# Tuning an antibody Fv against E. coli YsaB

The starting design was an antibody Fv that sat, heavy chain foremost, across a helical stretch and a nearby strand of YsaB, an uncharacterized lipoprotein from Escherichia coli O157:H7. Every structure and binding outcome here was predicted by computation, and none was measured.

Target: CSTPSPVQKAQRVKVDPLRSLNMEALCKDQAAKRYNTGEQKIDVTAFEQFQGSYEMRGYTFRKEQFVCSFDADGHFLHLSMR

Starting design: VH: QVQLVQSGAEVKKPGSSVKVSCKASGYTKKGFVASWVRQAPGQGLEYLGYILTKWGLTNYNEKFKGRVTITADKSTSTAYMELSSLRSEDTAVYYCARLGYSPYKGQSFDVWGQGTMVTVSS VL: DVVMTQSPLSLPVTLGQPASISCRSSQSLLDYLGNNLLNWFQQRPGQSPRRLIYKASNRDSGVPDRFSGSGSGTDFTLKISRVEAEDVGVYYCMQSKTPPHTFGQGTKLEIK

Predicted starting complex, target first:
């Protein structure tokens, strides 16, 4: 084996702040639709960068947890319920 | 409804540093984008950088070659801009501005602070 | 960096007459959503800048309808249909598509 593959560790996020605002807006919109609520009731609390992807994690006002996944360019991929 | 209030005017010597504050009044959720723009006497507007306070993400104008540092204190809703190695050419009014964003309005500086005059002289 | 070029840089205008300011960018300001990320600001003497127009053509709240913006891609125009005394000041275009955000040189509007 060559050098060991890194365990997928969250790296310090190195994305442009404006792109991150677009990503958060998309995530909140998707969560609001999925949980049939308003965006003002969605809170994104974590933002992590991985090799080839990004994740934003959050909660609804009812403490329902979700994860938004994005590709390396910041395009929304999917929302998963946790 | 949001207002940006900046710290007072400063007189500095060449080679020193200045740190200007910008406090957002009114309720701001757990972050905002604080941008810094300057204007030398009789001159136009020049972007320095911004910070998204929620995640601590920054963007700097490379023209300043690391002389500018932008930070924030979320507990006080205050952003800071520090410019080091001051030169006489840095004499300007320094503005903070909120970078408003929405999918429908795009991004733009929608709220401006009152400005802080920084004078660099021997 | 995206270069923003305004013309004219000085614009003397007779009260009640129209005024037109041109802004050209060195790169297209269309984003992937089809928005033109071009903004216009007014700076009255002794005041902070104030946003007039966002997304090339949308007036900000409280901006009189005599102000209008047009253009797409790389060529943009701010028009004032009837200049009033309160319109004296410097007008800047700014692109907000690609950091570093860059401004035009400014156009000083004065009453003849």
């Amino acid at each position: 084996c060559s050098t060991p593959s890194p365990v997928q560790k969250a790296q310090r996020v190195k994305v442009d702040p404006l792109r991150s605002l677009n990503m958060e807006a998309l995530c909140k919109d998707q969560a609001a639709k999925r949980y049939n609520t308003g965006e003002q009731k969605i809170d994104v609390t974590a933002f992590e960068q991985f090799q080839g992807s990004y994740e934003m994690r959050g909660y609804t006002f009812r403490k329902e947890q979700f994860v938004c996944s994005f590709d390396a360019d910041g395009h929304f991929l999917h929302l998963s319920m946790r | 409804q949001v207002q940006l209030v900046q710290s007072g005017a400063e007189v500095k010597k060449p080679g020193s540093s200045v740190k200007v504050s910008c406090k957002a009044s009114g309720y701001t959720k757990k972050g905002f984008v604080a941008s810094w723009v300057r204007q030398a006497p009789g001159q136009g507007l020049e972007y320095l950088g911004y910070i998204l306070t929620k995640w601590g993400l920054t963007n700097y104008n490379e023209k300043f070659k690391g002389r500018v540092t932008i930070t924030a204190d979320k507990s006080t809703s205050t952003a800071y801009m520090e410019l080091s190695s001051l030169r006489s050419e840095d004499t300007a009014v320094y503005y903070c501005a909120r970078l408003g964003y929405s999918p429908y309005k795009g991004q733009s500086f929608d709220v401006w602070g009152q400005g802080t005059m920084v004078t660099v002289s021997s | 960096d995206v270069v923003m070029t305004q013309s004219p840089l000085s614009l003397p205008v007779t009260l009640g007459q129209p005024a037109s300011i041109s802004c050209r960018s060195s790169q297209s300001l269309l984003d992937y959503l089809g928005n033109n990320l071009l903004n216009w600001f007014q700076q009255r003497p002794g005041q902070s800048p104030r946003r007039l127009i966002y997304k090339a053509s949308n007036r900000d709240s409280g901006v009189p309808d005599r102000f209008s913006g047009s253009g797409s891609g790389t060529d943009f125009t701010l028009k004032i249909s009837r200049v009033e005394a309160e319109d004296v000041g410097v007008y800047y275009c700014m692109q907000s598509k690609t950091p570093p955000h860059t401004f035009g040189q400014g156009t000083k509007l004065e009453i003849k």

Binder residues carry H: or L: for the heavy or light chain, and target residues have no prefix. Numbering is sequential along each chain.

On the helical stretch, H:Tyr50, H:Leu99 and H:Gln107 surrounded Leu18, while H:Val33, H:Leu52 and H:Tyr101 met Leu21. CDR-H2 also covered Pro17, formed a salt bridge from H:Lys54 to Glu24, and laid H:Trp55 along the strand from Val44 to Phe47.

## 1. L:Tyr32Ile

L:Tyr32Ile left predicted binding about the same. The CDR-L1 tyrosine had only grazed Asn22, and isoleucine found no lasting contact, so the ring probably contributed little. The starting design remained the current lead.

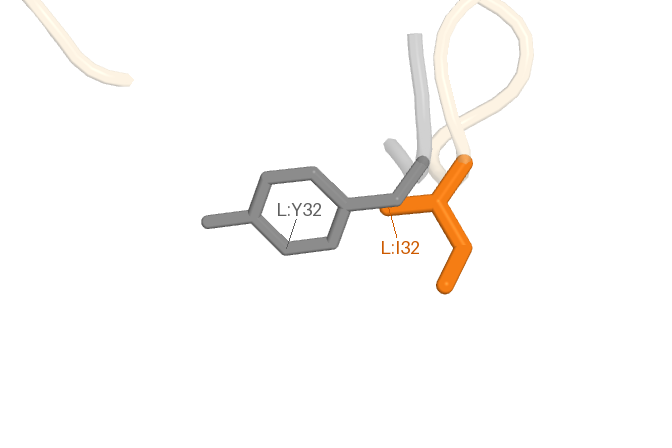
L:Tyr32Ile is shown with the old binder laid onto the new pose, old side chain gray and new orange; target residues, blue in close-ups, are too distant to appear here. Only one of the repeated predictions is pictured each time, with dashes for its possible hydrogen bonds; some don't hold up in repeat predictions, and the text doesn't count them.

## 2. H:Lys29Phe, H:Gly31Ser and H:Gln107Val

Combining H:Lys29Phe, H:Gly31Ser and H:Gln107Val made no real difference to predicted binding. Neither CDR-H1 position engaged the target steadily before or after. In CDR-H3, the shorter valine only brushed Leu18, where glutamine had rested against it, while H:Lys30 gained a salt bridge to Asp43. None of the substitutions was kept.

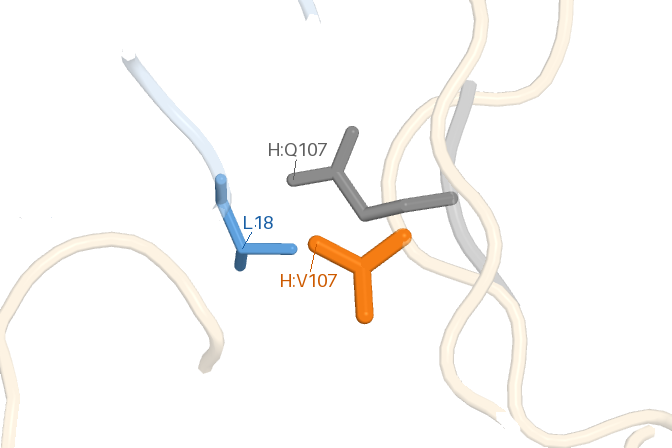
H:Gln107Val is shown beside target Leu18.

## 3. H:Leu99Ile

H:Leu99Ile was predicted to weaken binding and was dropped. This CDR-H3 residue lost its hold on Leu18 and the pose shifted, separating H:Leu52 from Leu21 and H:Trp55 from Val44. Isoleucine is similarly hydrophobic but branches closer to the backbone, which suggested that shape mattered beside Leu18.

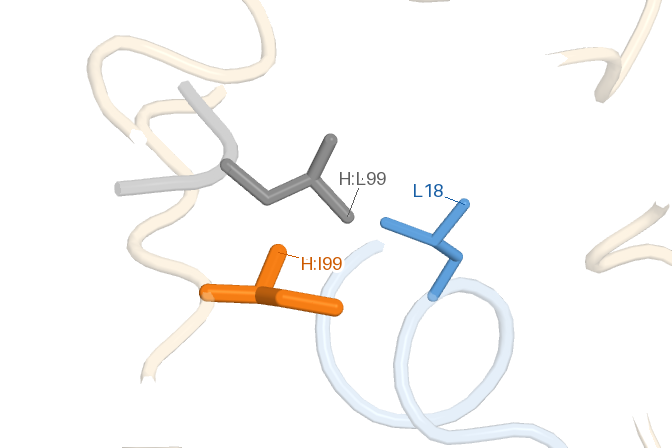
H:Leu99Ile is shown with target Leu18.

## 4. H:Leu52Phe, H:Asn59Lys and H:Tyr101His

The variant carrying H:Leu52Phe, H:Asn59Lys and H:Tyr101His was a slightly better predicted binder and became the current lead. In CDR-H2, the larger phenylalanine kept Pro17 and Leu21 and also reached Ser20, while lysine traded a hydrogen bond to Asp16 for contact with Pro17. In CDR-H3, histidine kept Leu21 but released Asn22. Nearby, H:Gln107 gained a hydrogen bond to the Leu18 backbone. Fuller coverage of the helix may have helped, but no single substitution could be credited.

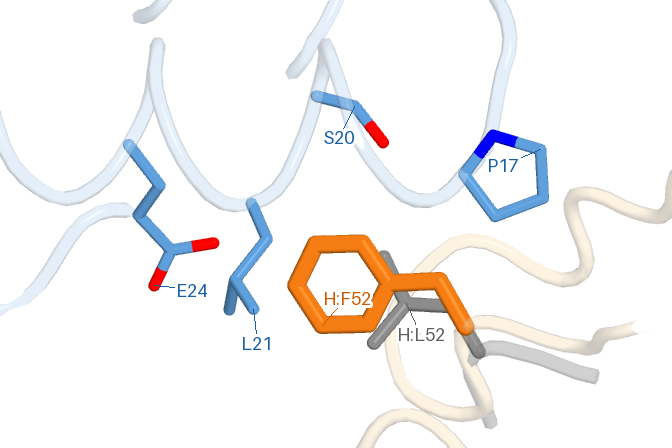
H:Leu52Phe is shown with target Pro17, Ser20, Leu21 and Glu24.

## 5. H:Gln107Pro

H:Gln107Pro gave a poorer predicted binder, so the current lead stood. Glutamine had touched Leu18 and Leu21 and hydrogen-bonded to Asn22 and the Leu18 backbone. Proline retained only the packing against Leu18, and H:Tyr50 lost that residue. The missing hydrogen bonds were one possible cause, but proline also restricts the backbone and may have distorted CDR-H3.

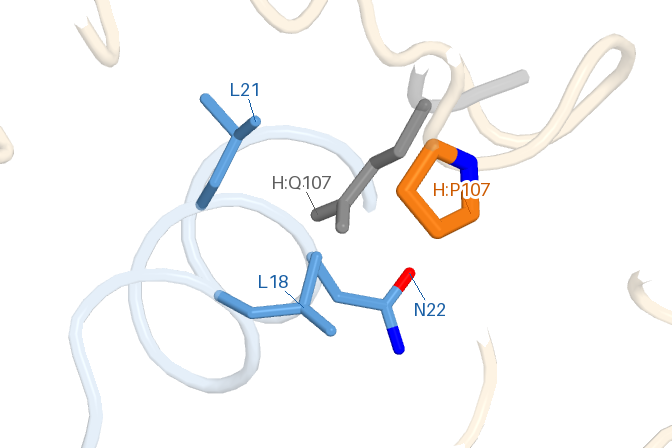
H:Gln107Pro is shown with target Leu18, Leu21 and Asn22.

## 6. H:Phe52Tyr

H:Phe52Tyr was predicted to strengthen binding and was carried forward. The ring still lay against Pro17, Ser20 and Leu21, and the residue now hydrogen-bonded to Glu24. With only a hydroxyl added, the likely explanation was that tyrosine supplied a donor to the carboxylate without giving up the hydrophobic fit.

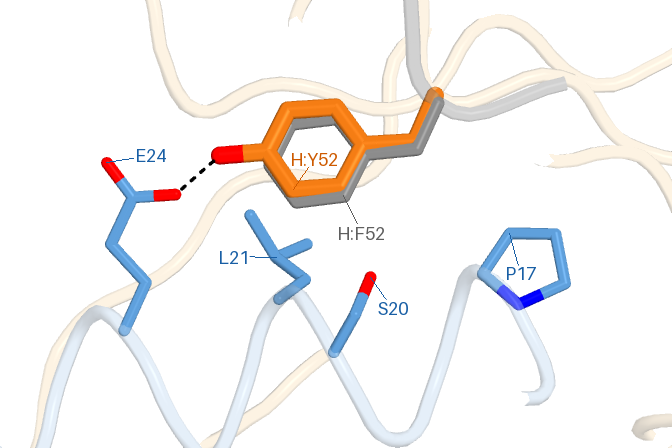
H:Phe52Tyr is shown among target Pro17, Ser20, Leu21 and Glu24.

## 7. H:Lys59Arg

With H:Lys59Arg, predicted binding hardly moved, and lysine stayed. Arginine preserved the Pro17 contact and added a salt bridge to Asp16, while H:Leu57 reached Gln11 and Val15. The added contacts did not explain the flat result, although a charge pair can cost as much in desolvation as it returns.

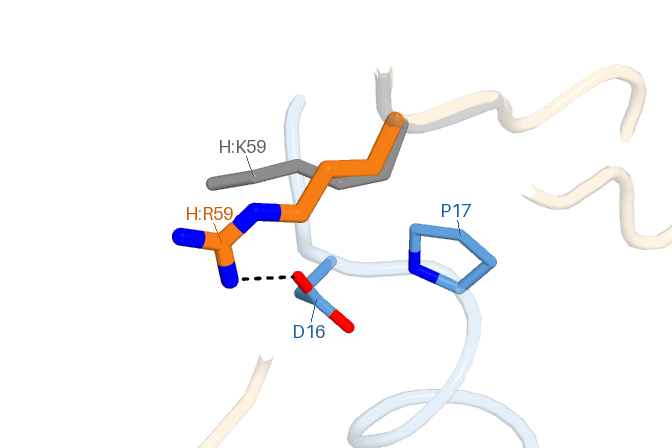
H:Lys59Arg is shown with target Asp16 and Pro17, the old binder laid onto the new pose.

## 8. H:Tyr52Asn, H:Trp55Lys and H:Lys59Ile

Together, H:Tyr52Asn, H:Trp55Lys and H:Lys59Ile produced a far poorer predicted binder, which was discarded. The Fv could not be placed reliably, so its new contacts were unknown. In the current lead, H:Tyr52 had covered the helix and H:Trp55 the strand, both hydrogen-bonding to Glu24, while H:Lys59 touched Pro17. Removing both aromatic rings plausibly stripped CDR-H2 of much of its binding surface, though the individual effects could not be separated.

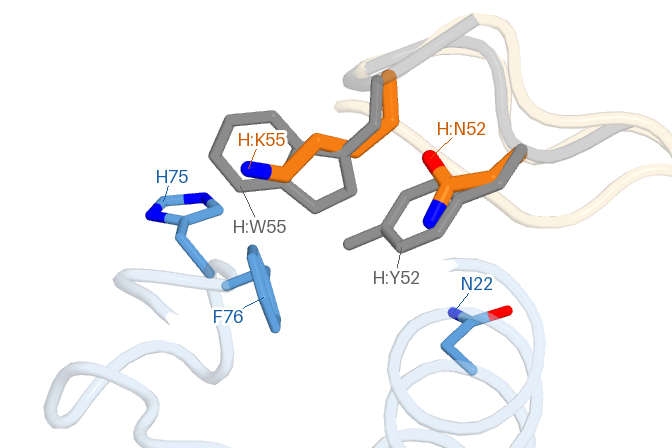
H:Trp55Lys and H:Tyr52Asn are shown with target Asn22, His75 and Phe76, the old binder laid onto the new pose.

## 9. H:Tyr50Met

Predicted binding weakened with H:Tyr50Met, and tyrosine was retained. The CDR-H2 ring had spanned Pro17 and Leu18, whereas methionine reached only Pro17. H:Gln107 also came away from Leu18, and H:His101 from Leu21. A broad, rigid ring apparently supported this arrangement better than a flexible chain.

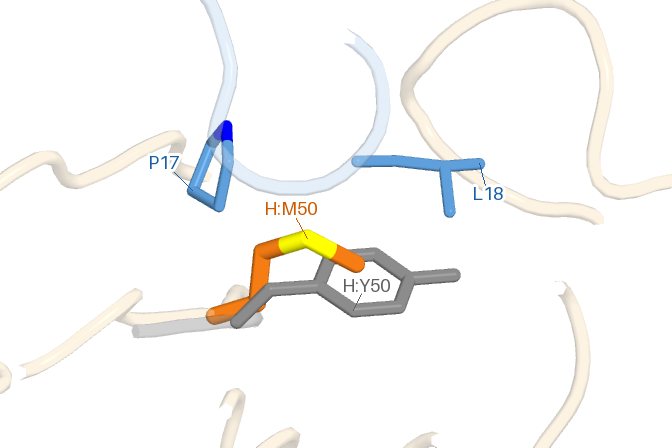
H:Tyr50Met is shown beside target Pro17 and Leu18.

## 10. H:Gln107Ala

H:Gln107Ala was about level with the current lead in predicted binding and was not adopted. Alanine still touched Leu18 but gave up the hydrogen bond to its backbone, along with Leu21 and Asn22. A new hydrogen bond from H:His101 to the Leu21 backbone may have compensated. Glutamine's reach thus looked dispensable, pointing to backbone effects as the likelier trouble with proline.

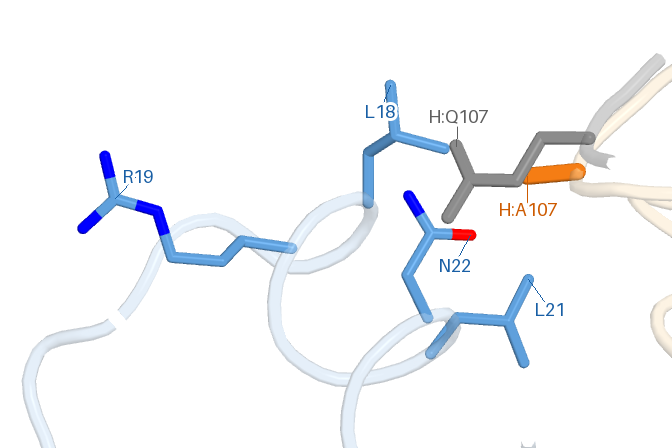
H:Gln107Ala is shown with target Leu18, Arg19, Leu21 and Asn22.

## 11. H:Tyr52Asn, H:His101Tyr and L:Pro99Thr

The set of H:Tyr52Asn, H:His101Tyr and L:Pro99Thr left predicted binding essentially unchanged and was not kept. Asparagine lost Leu21 and Glu24 but held Pro17 and hydrogen-bonded to Ser20. H:Tyr101 stayed on Leu21 and exchanged Ala25 for Asn22, while the CDR-L3 threonine left Leu18 and hydrogen-bonded to Asp16. These polar contacts may have offset the lost ring. Asparagine at H:52 was therefore tolerable in this setting, and seemed unlikely to explain variant 8 alone.

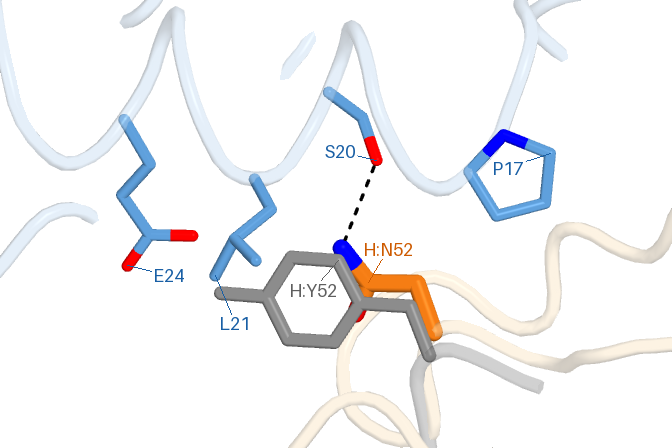
H:Tyr52Asn is shown with target Pro17, Ser20, Leu21 and Glu24.

## 12. H:Val33Ala, H:Lys59Asn and H:His101Tyr

H:Val33Ala, H:Lys59Asn and H:His101Tyr yielded a comparable predicted binder, leaving the current lead in place. The smaller CDR-H1 alanine kept Leu21 but lost Pro17. Asparagine touched Pro17 and restored the Asp16 hydrogen bond, and tyrosine met Leu21 and Ala25 as histidine had. Since these last two substitutions reversed part of variant 4, neither H:Lys59 nor H:His101 appeared essential.

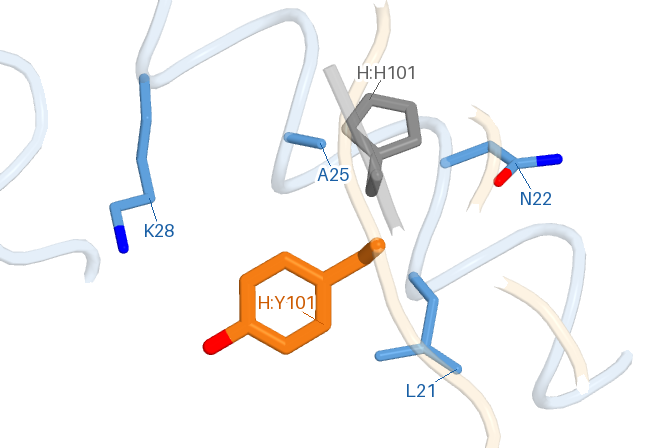
H:His101Tyr is shown with target Leu21, Asn22, Ala25 and Lys28.

## 13. H:Tyr52Gln, H:Leu57Phe and H:His101Ala

Introducing H:Tyr52Gln, H:Leu57Phe and H:His101Ala was predicted to weaken binding, and the variant was set aside. Glutamine held Pro17 but lost Ser20, Leu21 and the Glu24 hydrogen bond. Alanine kept Leu21 but lost Ala25. Phenylalanine extended the contacts of H:57 from Val13 and Pro17 to Val15, Ser20 and Phe47. Thinner coverage of the helix may have outweighed that gain, although the bulkier phenylalanine could itself have been unfavorable.

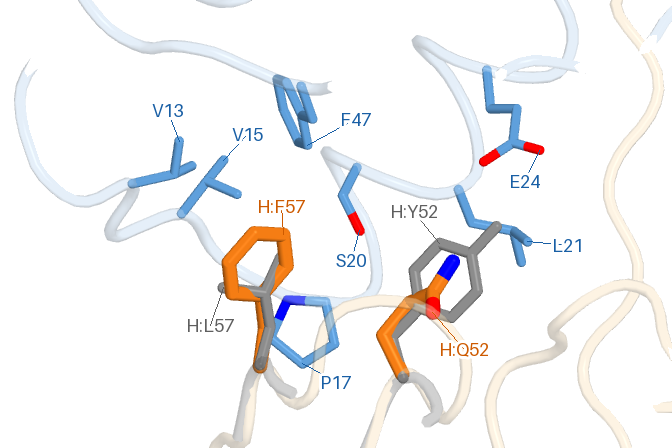
H:Leu57Phe and H:Tyr52Gln are shown with target Val13, Val15, Pro17, Ser20, Leu21, Glu24 and Phe47.

## 14. L:His101Phe

L:His101Phe made a better predicted binder, which became the current lead. Both side chains at this CDR-L3 position rested against Leu18. Elsewhere, H:Tyr52 lost Ser20, and H:Gln107 lost Leu21 and its hydrogen bond to the Leu18 backbone, so the contacts alone did not explain the gain. A nonpolar ring probably suited the leucine better than histidine, whose nitrogens are costly to bury without partners.

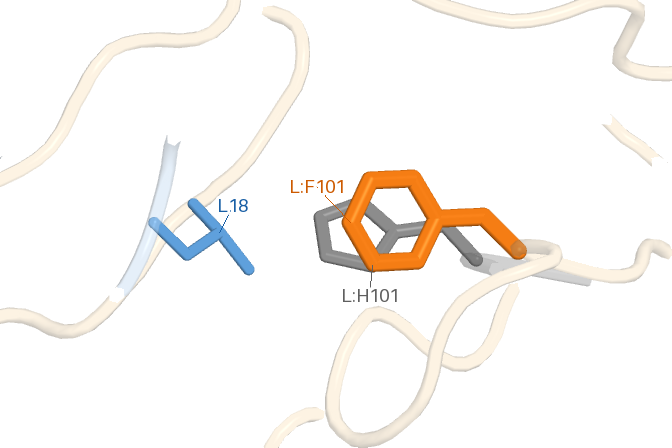
L:His101Phe is shown with target Leu18, the old binder laid onto the new pose.

## The final design and what YsaB wants

Variant 14 was the best overall, a far better predicted binder than the start, with a confidently modelled interface. It carried H:Leu52Tyr, H:Asn59Lys, H:Tyr101His and L:His101Phe.

Final design: VH: QVQLVQSGAEVKKPGSSVKVSCKASGYTKKGFVASWVRQAPGQGLEYLGYIYTKWGLTKYNEKFKGRVTITADKSTSTAYMELSSLRSEDTAVYYCARLGHSPYKGQSFDVWGQGTMVTVSS VL: DVVMTQSPLSLPVTLGQPASISCRSSQSLLDYLGNNLLNWFQQRPGQSPRRLIYKASNRDSGVPDRFSGSGSGTDFTLKISRVEAEDVGVYYCMQSKTPPFTFGQGTKLEIK

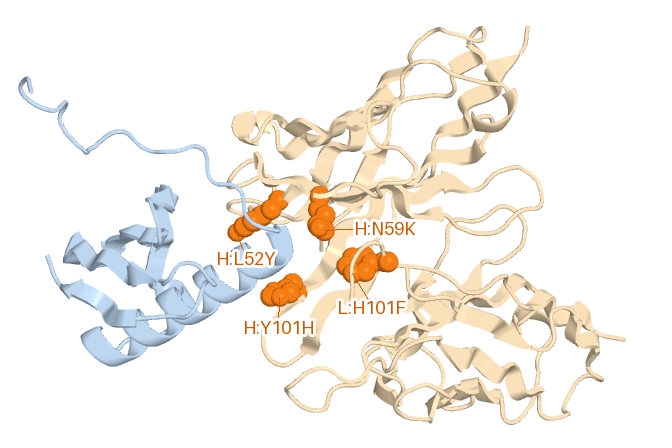
The whole final complex is shown with the target pale blue, the binder pale orange and side chains that differ from the start as orange spheres.

The predictions favored a well-fitted, largely hydrophobic surround for Pro17, Leu18 and Leu21. Around Leu18, that meant tyrosine at H:50, leucine at H:99 and phenylalanine at L:101. At H:52 they favored tyrosine, which covered Leu21 while hydrogen-bonding to Glu24. H:Lys54 supplied a positive charge for Glu24 and H:Trp55 a broad ring for the Val44 to Phe47 strand, though neither was tested alone.

There was more freedom at L:32, at H:59 (lysine, arginine or asparagine), at H:101 (histidine or tyrosine) and at H:107 (glutamine, alanine or valine), with some of that evidence coming from combined substitutions. The predictions argued against isoleucine at H:99, proline at H:107, methionine at H:50, and combinations that removed the H:52 ring together with the ring at H:55 or H:101.